# Fitting a minibinder to EthD, one side chain at a time

A surface that mixes oily side chains, exposed backbone and charged loops poses a chemical problem. Covering the oily parts is generally favorable, but any polar group buried along the way loses its water and needs a new partner. This site on ethyl tert-butyl ether degradation protein EthD, from Chloroflexota, presented that mixture to a 90-residue helical minibinder.

Target sequence: MAKMRILNIVGTDCPENEAKFDKWYNEVHIPLLFKYKGLKKVTRYRLMTASQGQGAKFLAIYEYDDKAAMDAFPNSPEFKAAIDEMNGTWKDNMFQIIWAANYQPIKTWER

Starting binder: MEKEFKKLEELFYKGEDEKMAEYGIKFDRELRKERKKVDPNDKKKREKYRKMRRHLMNILLILIFGSGMPEDEKQKQLKEEMEKFKELLK

The predicted pose of the binder on its target:
């Protein structure tokens, strides 16, 4: 039985320097975070359309096998290293968290 | 910024982590708007707003990712960041 995962979802924007933000997220931020073995999968998405003006330009979906793995992440050395790097790179700058949420799975349908 | 911080502080002492995170995201948007109004040549005020934003971001990260932290450690870290933010308002 495939394990359905807990999601932490973070919507972000950086209109002042979108190219730097996108490149940094892909090439620096996620790789540092992904050293934490409890983080099983990360997928990033770019907004295509929104029916209203509330959409975040970028979405990151972090996947954990269970709540314990998600709950342990902030105290991990991997999380702390990633946050230290982020605070250095973005000390002048100004990406925003637009929204964030955690979701637990209900059911999966596949074709 | 004092009114917005006071509301964030109220939510902290009530233990309303989800409401605190939701409000903190709105507060960050307002802080960004106010930062854009700062005279580019006023380096002292620009640095003040940069530091305020750093502490607000740290608070948000604890709230968004810290659901499983030991409660006393989470409260300690949140309070430390809030006090640093508060000092910048004086």
């Amino acid at each position: 039985m495939a394990k359905m995962r807990i999601l932490n979802i973070v919507g972000t924007d950086c209109p002042e320097n979108e190219a730097k933000f996108d490149k940094w997220y892909n090439e620096v931020h996620i790789p540092l975070l992904f050293k934490y073995k409890g983080l099983k999968k990360v997928t990033r998405y770019r907004l295509m359309t929104a029916s209203q003006g509330q959409g975040a330009k970028f979405l990151a979906i972090y996947e954990y096998d269970d709540k314990a793995a998600m709950d342990a992440f902030p105290n991990s050395p991997e999380f702390k290293a990633a946050i230290d790097e982020m605070n250095g790179t973005w000390k002048d700058n100004m990406f925003q968290i637009i929204w964030a949420a955690n979701y637990q799975p209900i059911k999966t349908w596949e074709r | 910024m004092e009114k917005e911080f006071k509301k964030l502080e109220e939510l902290f002492y009530k233990g309303e982590d989800e409401k605190m995170a939701e409000y903190g995201i709105k507060f960050d948007r307002e802080l960004r708007k106010e930062r854009k109004k700062v005279d580019p040549n006023d380096k002292k005020k620009r640095e003040k707003y940069r530091k305020m934003r750093r502490h607000l971001m740290n608070i948000l990260l604890i709230l968004i990712f810290g659901s499983g932290m030991p409660e006393d450690e989470k409260q300690k870290q949140l309070k430390e960041e809030m006090e640093k933010f508060k000092e910048l308002l004086k």

All structures and binding effects here were computed, and none was measured. A script chose each change and applied it to the incumbent, the best design so far.

## F65Y

Binder F65, on helix 3, rested against target N8, P74 and F79. For F65Y, the model expected binding to hold, and the starting design remained the incumbent. Tyrosine kept those neighbors and added a hydrogen bond to N8, which may only have repaid the cost of stripping water from its hydroxyl.

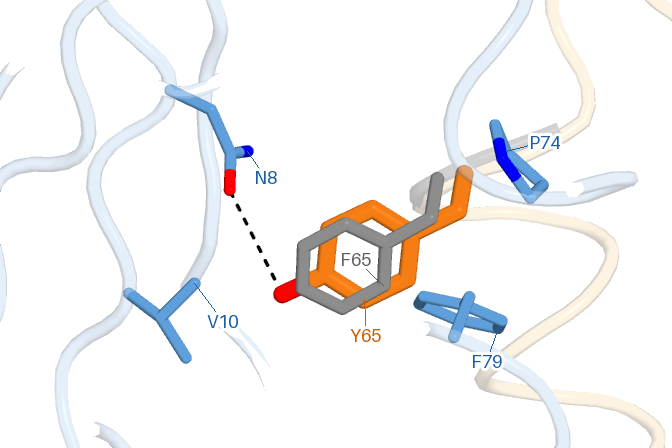
F65Y beside target N8, V10, P74 and F79, with the old side chain gray, the new one orange and target residues blue. Dashes in these pictures mark polar contacts in a single prediction; the text follows the consensus of the predictions, so the two can differ.

## L61V

Binder L61, a turn earlier, touched target I83. With L61V, the binder was predicted to grip about as tightly as the incumbent, so leucine stayed. Valine leaned on target F79 instead, apparently trading one hydrophobic contact for another.

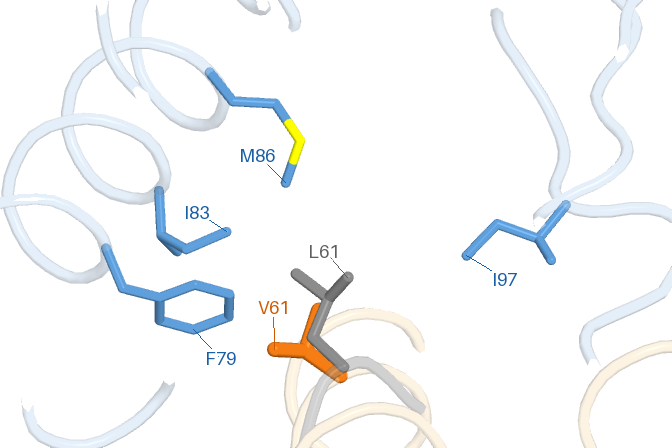
L61V with target F79, I83, M86 and I97.

## N58G

On helix 3, binder N58 only grazed target N87. Modeling suggested that the N58G variant retained its affinity, and the incumbent stood. Glycine made no lasting contact, and binder S67 lost its hydrogen bond to target D71, so neither interaction seemed essential.

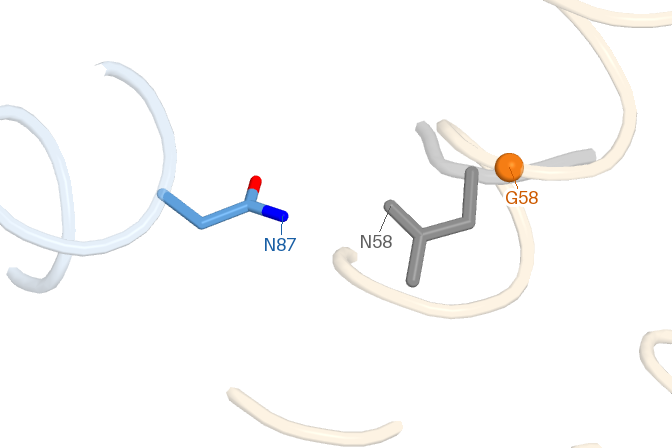
N58G beside target N87.

## I25K

Binder I25, on helix 2, lay against the target strand at I97, I98 and W99. For I25K, the model expected binding to fall, and the change was dropped. Lysine touched I98 and hydrogen-bonded to its backbone but left I97 and W99, while binder M57 also lost I97. The new bond probably could not make up for the missing hydrophobic cover.

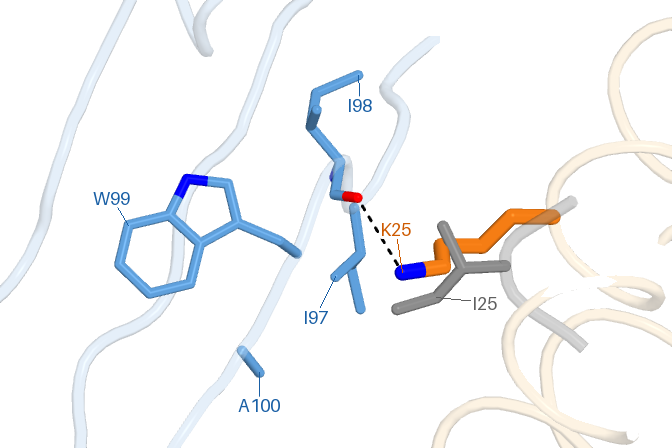
I25K with target I97, I98, W99 and A100.

## F65G

F65G removed the binder ring that met target N8, P74 and F79. The variant was predicted to grip more loosely than the incumbent and was set aside. Its placement on the target was uncertain, so contacts could not explain the result, though glycine both removes bulk and tends to destabilize helices.

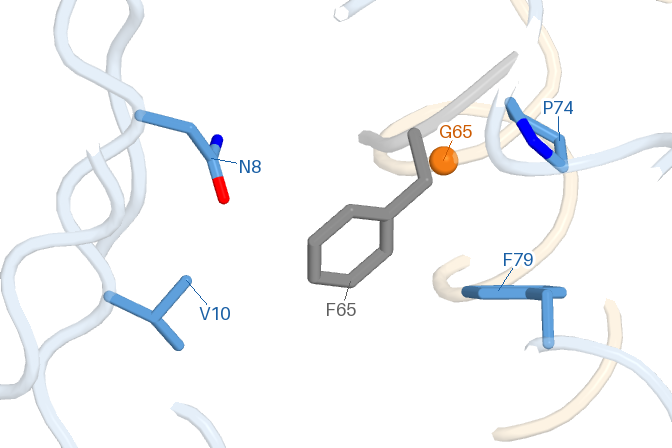
F65G with target N8, V10, P74 and F79.

## L61N

L61N put a polar amide where the binder's leucine met target I83. Modeling suggested that the binder lost affinity, so leucine remained. No reliable bound arrangement emerged. Since valine had been tolerated, hydrophobic character plausibly mattered more here than exact size.

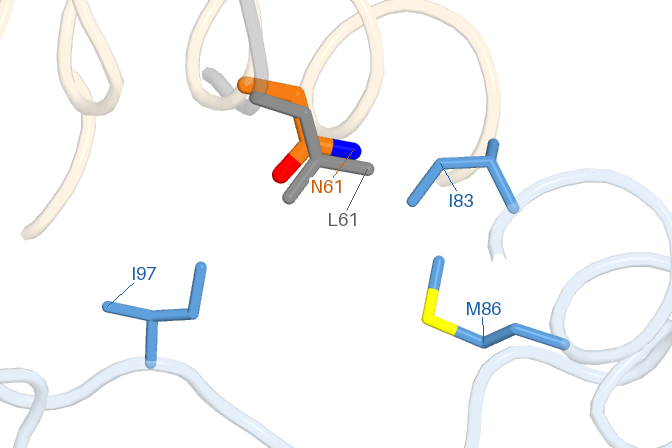
L61N with target I83, M86 and I97.

## R54Q

Binder R54, on helix 3, touched target N87 and hydrogen-bonded to its backbone. For R54Q, the model expected binding to hold, leaving the incumbent in place. Glutamine stayed against N87 without that bond, and the link from binder S67 to target D71 also disappeared. Both bonds appeared dispensable in this setting.

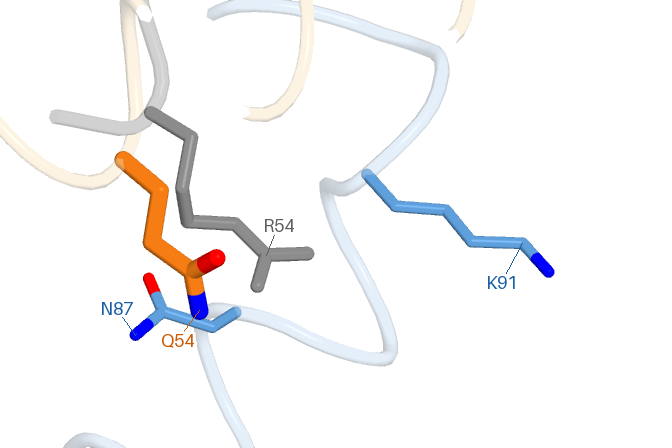
R54Q with target N87 and K91.

## R50D

Binder R50, on helix 3, lay against K91 in a target loop and hydrogen-bonded to its backbone. Once R50D was made, the binder was predicted to grip far more tightly, and this variant became the incumbent.

Aspartate hydrogen-bonded to the backbone of target N93 and touched target D92, despite their like charges. Binder R54 now engaged K91 and its backbone. Binder R32 settled against target E16, while binder K36 lost its salt bridge there. The shorter side chain may have let the loop fit better against the helix, with R54 taking over K91, enough to outweigh the repulsion.

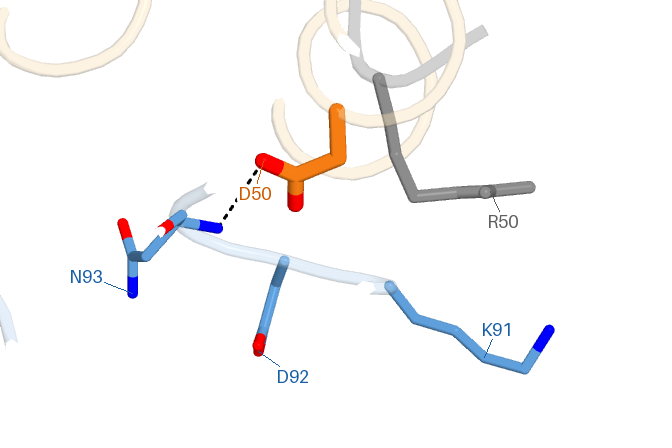
R50D with target K91, D92 and N93.

## R53W

In the new incumbent, R53 on helix 3 touched target M94 and hydrogen-bonded to its backbone. Modeling suggested that R53W cost a great deal of affinity, and it was discarded.

Tryptophan met target W90, N93 and F95 but lacked arginine's bond. Binder R32 bonded to the M94 backbone instead, losing its close fit against target P15 and E16, while binder K36 regained its E16 salt bridge. Binder R54 switched its backbone bond from target K91 to N87. The bulky ring probably disrupted the polar network around the loop.

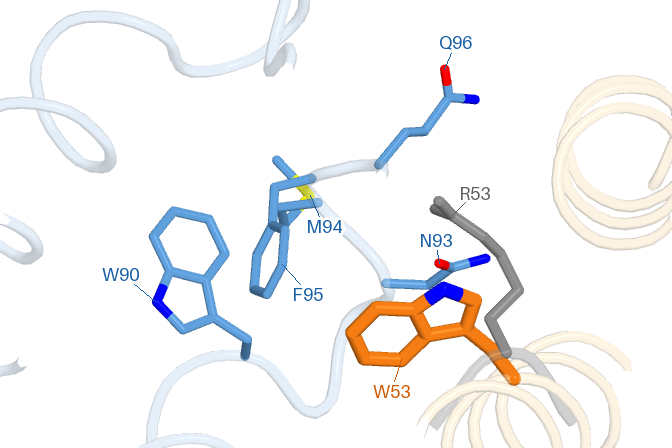
R53W with target W90, N93, M94, F95 and Q96.

## R32T

Binder R32, on helix 2, stretched across target P15, E16 and Q96, forming a salt bridge with E16. For R32T, the model expected binding to hold, and arginine stayed. Threonine touched and hydrogen-bonded to Q96, while binder K36 picked up a salt bridge to E16, which likely compensated.

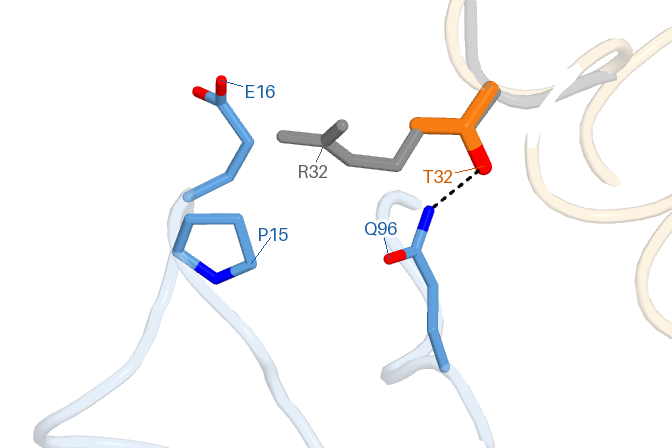
R32T with target P15, E16 and Q96.

## I25M

By now, binder I25 contacted target I97 and I98. With I25M, the binder was predicted to grip more tightly than the incumbent, and the change was carried forward alongside R50D. Methionine lay against target I97 and W99. Its flexible chain may have reached the tryptophan while preserving the hydrophobic cover that lysine had given up.

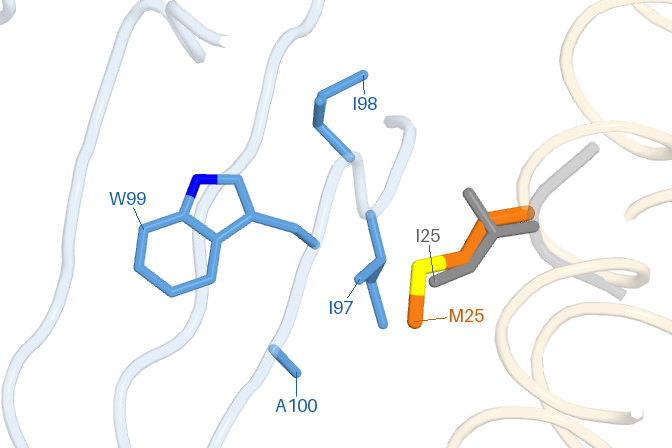
I25M with target I97, I98, W99 and A100.

## D50R

Binder D50 sat against target D92 and bonded to the N93 backbone. Modeling suggested that restoring arginine with D50R lowered affinity, so aspartate was kept.

Arginine touched target K91 and D92 without the N93 bond, and binder R54 lost its hold on K91. Binder R35 moved its hydrogen bond from N93 to the D92 backbone, and binder F65 gained contact with target V10. The reversal supported the idea that aspartate helped partly by leaving K91 to R54.

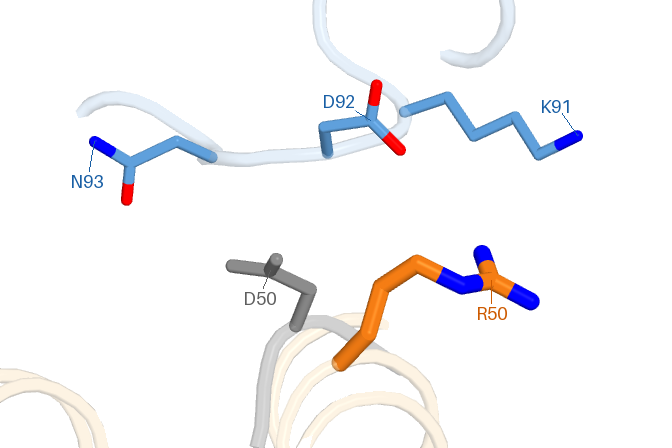
D50R with target K91, D92 and N93.

## F65D

The incumbent's F65 nestled against target N8 and F79. For F65D, the model expected binding to fall, and phenylalanine stayed. Aspartate kept only F79, and binder L61 lost contact with target I83. Together with the tyrosine and glycine variants, this suggested that the patch preferred a large aromatic side chain.

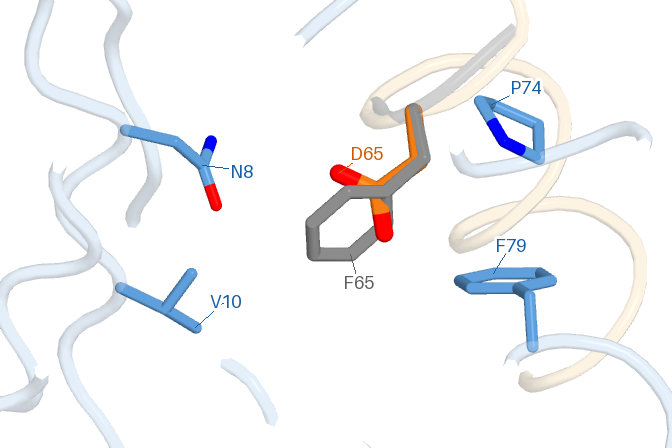
F65D with target N8, V10, P74 and F79.

## M57D

Binder M57, on helix 3, sat among target M86, M94, F95 and I97. Once M57D was made, the predicted grip was far looser than the incumbent's, and the variant was rejected. The model could not place it with confidence, but forcing a charge into that hydrophobic cluster would plausibly be costly.

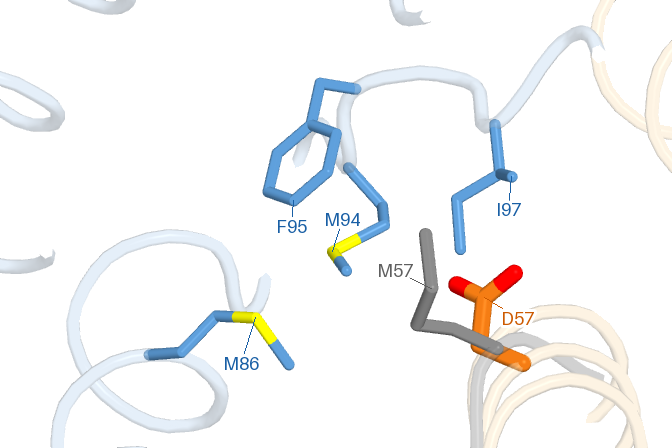
M57D with target M86, M94, F95 and I97.

## D28E

Binder D28, on helix 2, only brushed target F95 and Q96. Modeling suggested that the binder lost affinity upon D28E, so the incumbent stood. Glutamate formed a hydrogen bond to Q96, but binder R35 lost its bond to target N93. That may have been a poor trade, though the contacts alone did not show why.

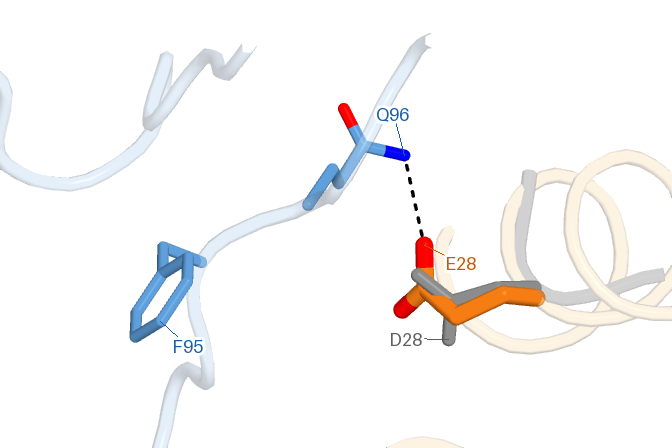
D28E with target F95 and Q96.

## R53L

R53L replaced the binder arginine that touched target M94 and bonded to its backbone. The variant was predicted to grip far more loosely than the incumbent and was not kept.

Leucine touched only target N93. Binder R32 left target P15 and E16, salt bridge included. New bonds from binder R32, R35 and R54 to the target backbone at F95, D92 and N87, respectively, did not rescue the variant. As with tryptophan, losing arginine's backbone bond seemed to unsettle its neighbors.

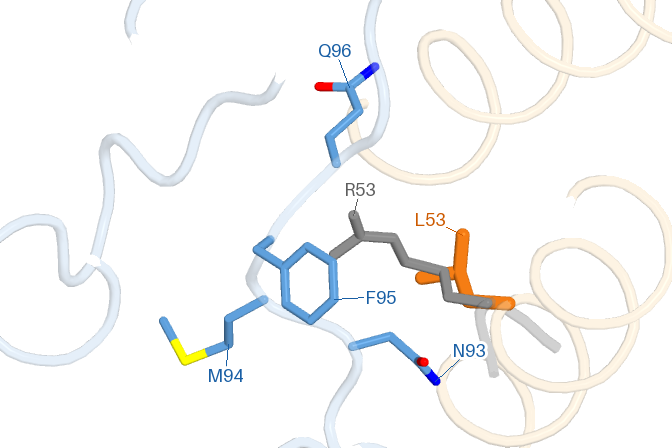
R53L with target N93, M94, F95 and Q96.

## The final design

The best design carried R50D and I25M. It was predicted to bind far better than the start, and its interface was modeled with confidence.

Final sequence: MEKEFKKLEELFYKGEDEKMAEYGMKFDRELRKERKKVDPNDKKKREKYDKMRRHLMNILLILIFGSGMPEDEKQKQLKEEMEKFKELLK

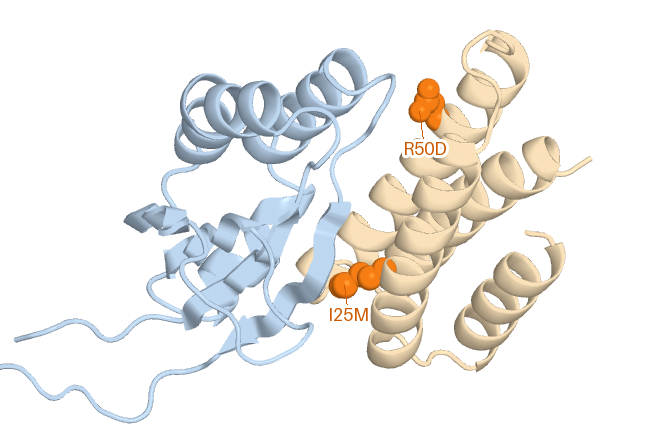
The final complex, with the target pale blue, the binder pale orange and the side chains changed by I25M and R50D as orange spheres.

## What EthD wants from a binder

The predictions favored a hydrophobic face against the target's strand and neighboring helix. On the binder, that meant methionine at 25 against target I97 and W99, methionine at 57 in the cluster around target F95, leucine or valine at 61, and an aromatic ring at 65 near target N8 and F79. They argued against charges at 25, 57 and 65, a polar amide at 61, and glycine at 65.

Along the target loop from K91 to M94, they favored side chains that hydrogen-bond to backbone: binder aspartate at 50 and arginine at 53, with R54 reaching target K91. The choices to avoid there were arginine at 50 and hydrophobic replacements at 53, along with the longer glutamate at nearby 28. Binder positions 32, 54 and 58 each tolerated a substitution, although 54 and 58 were tested only before R50D rearranged the loop contacts.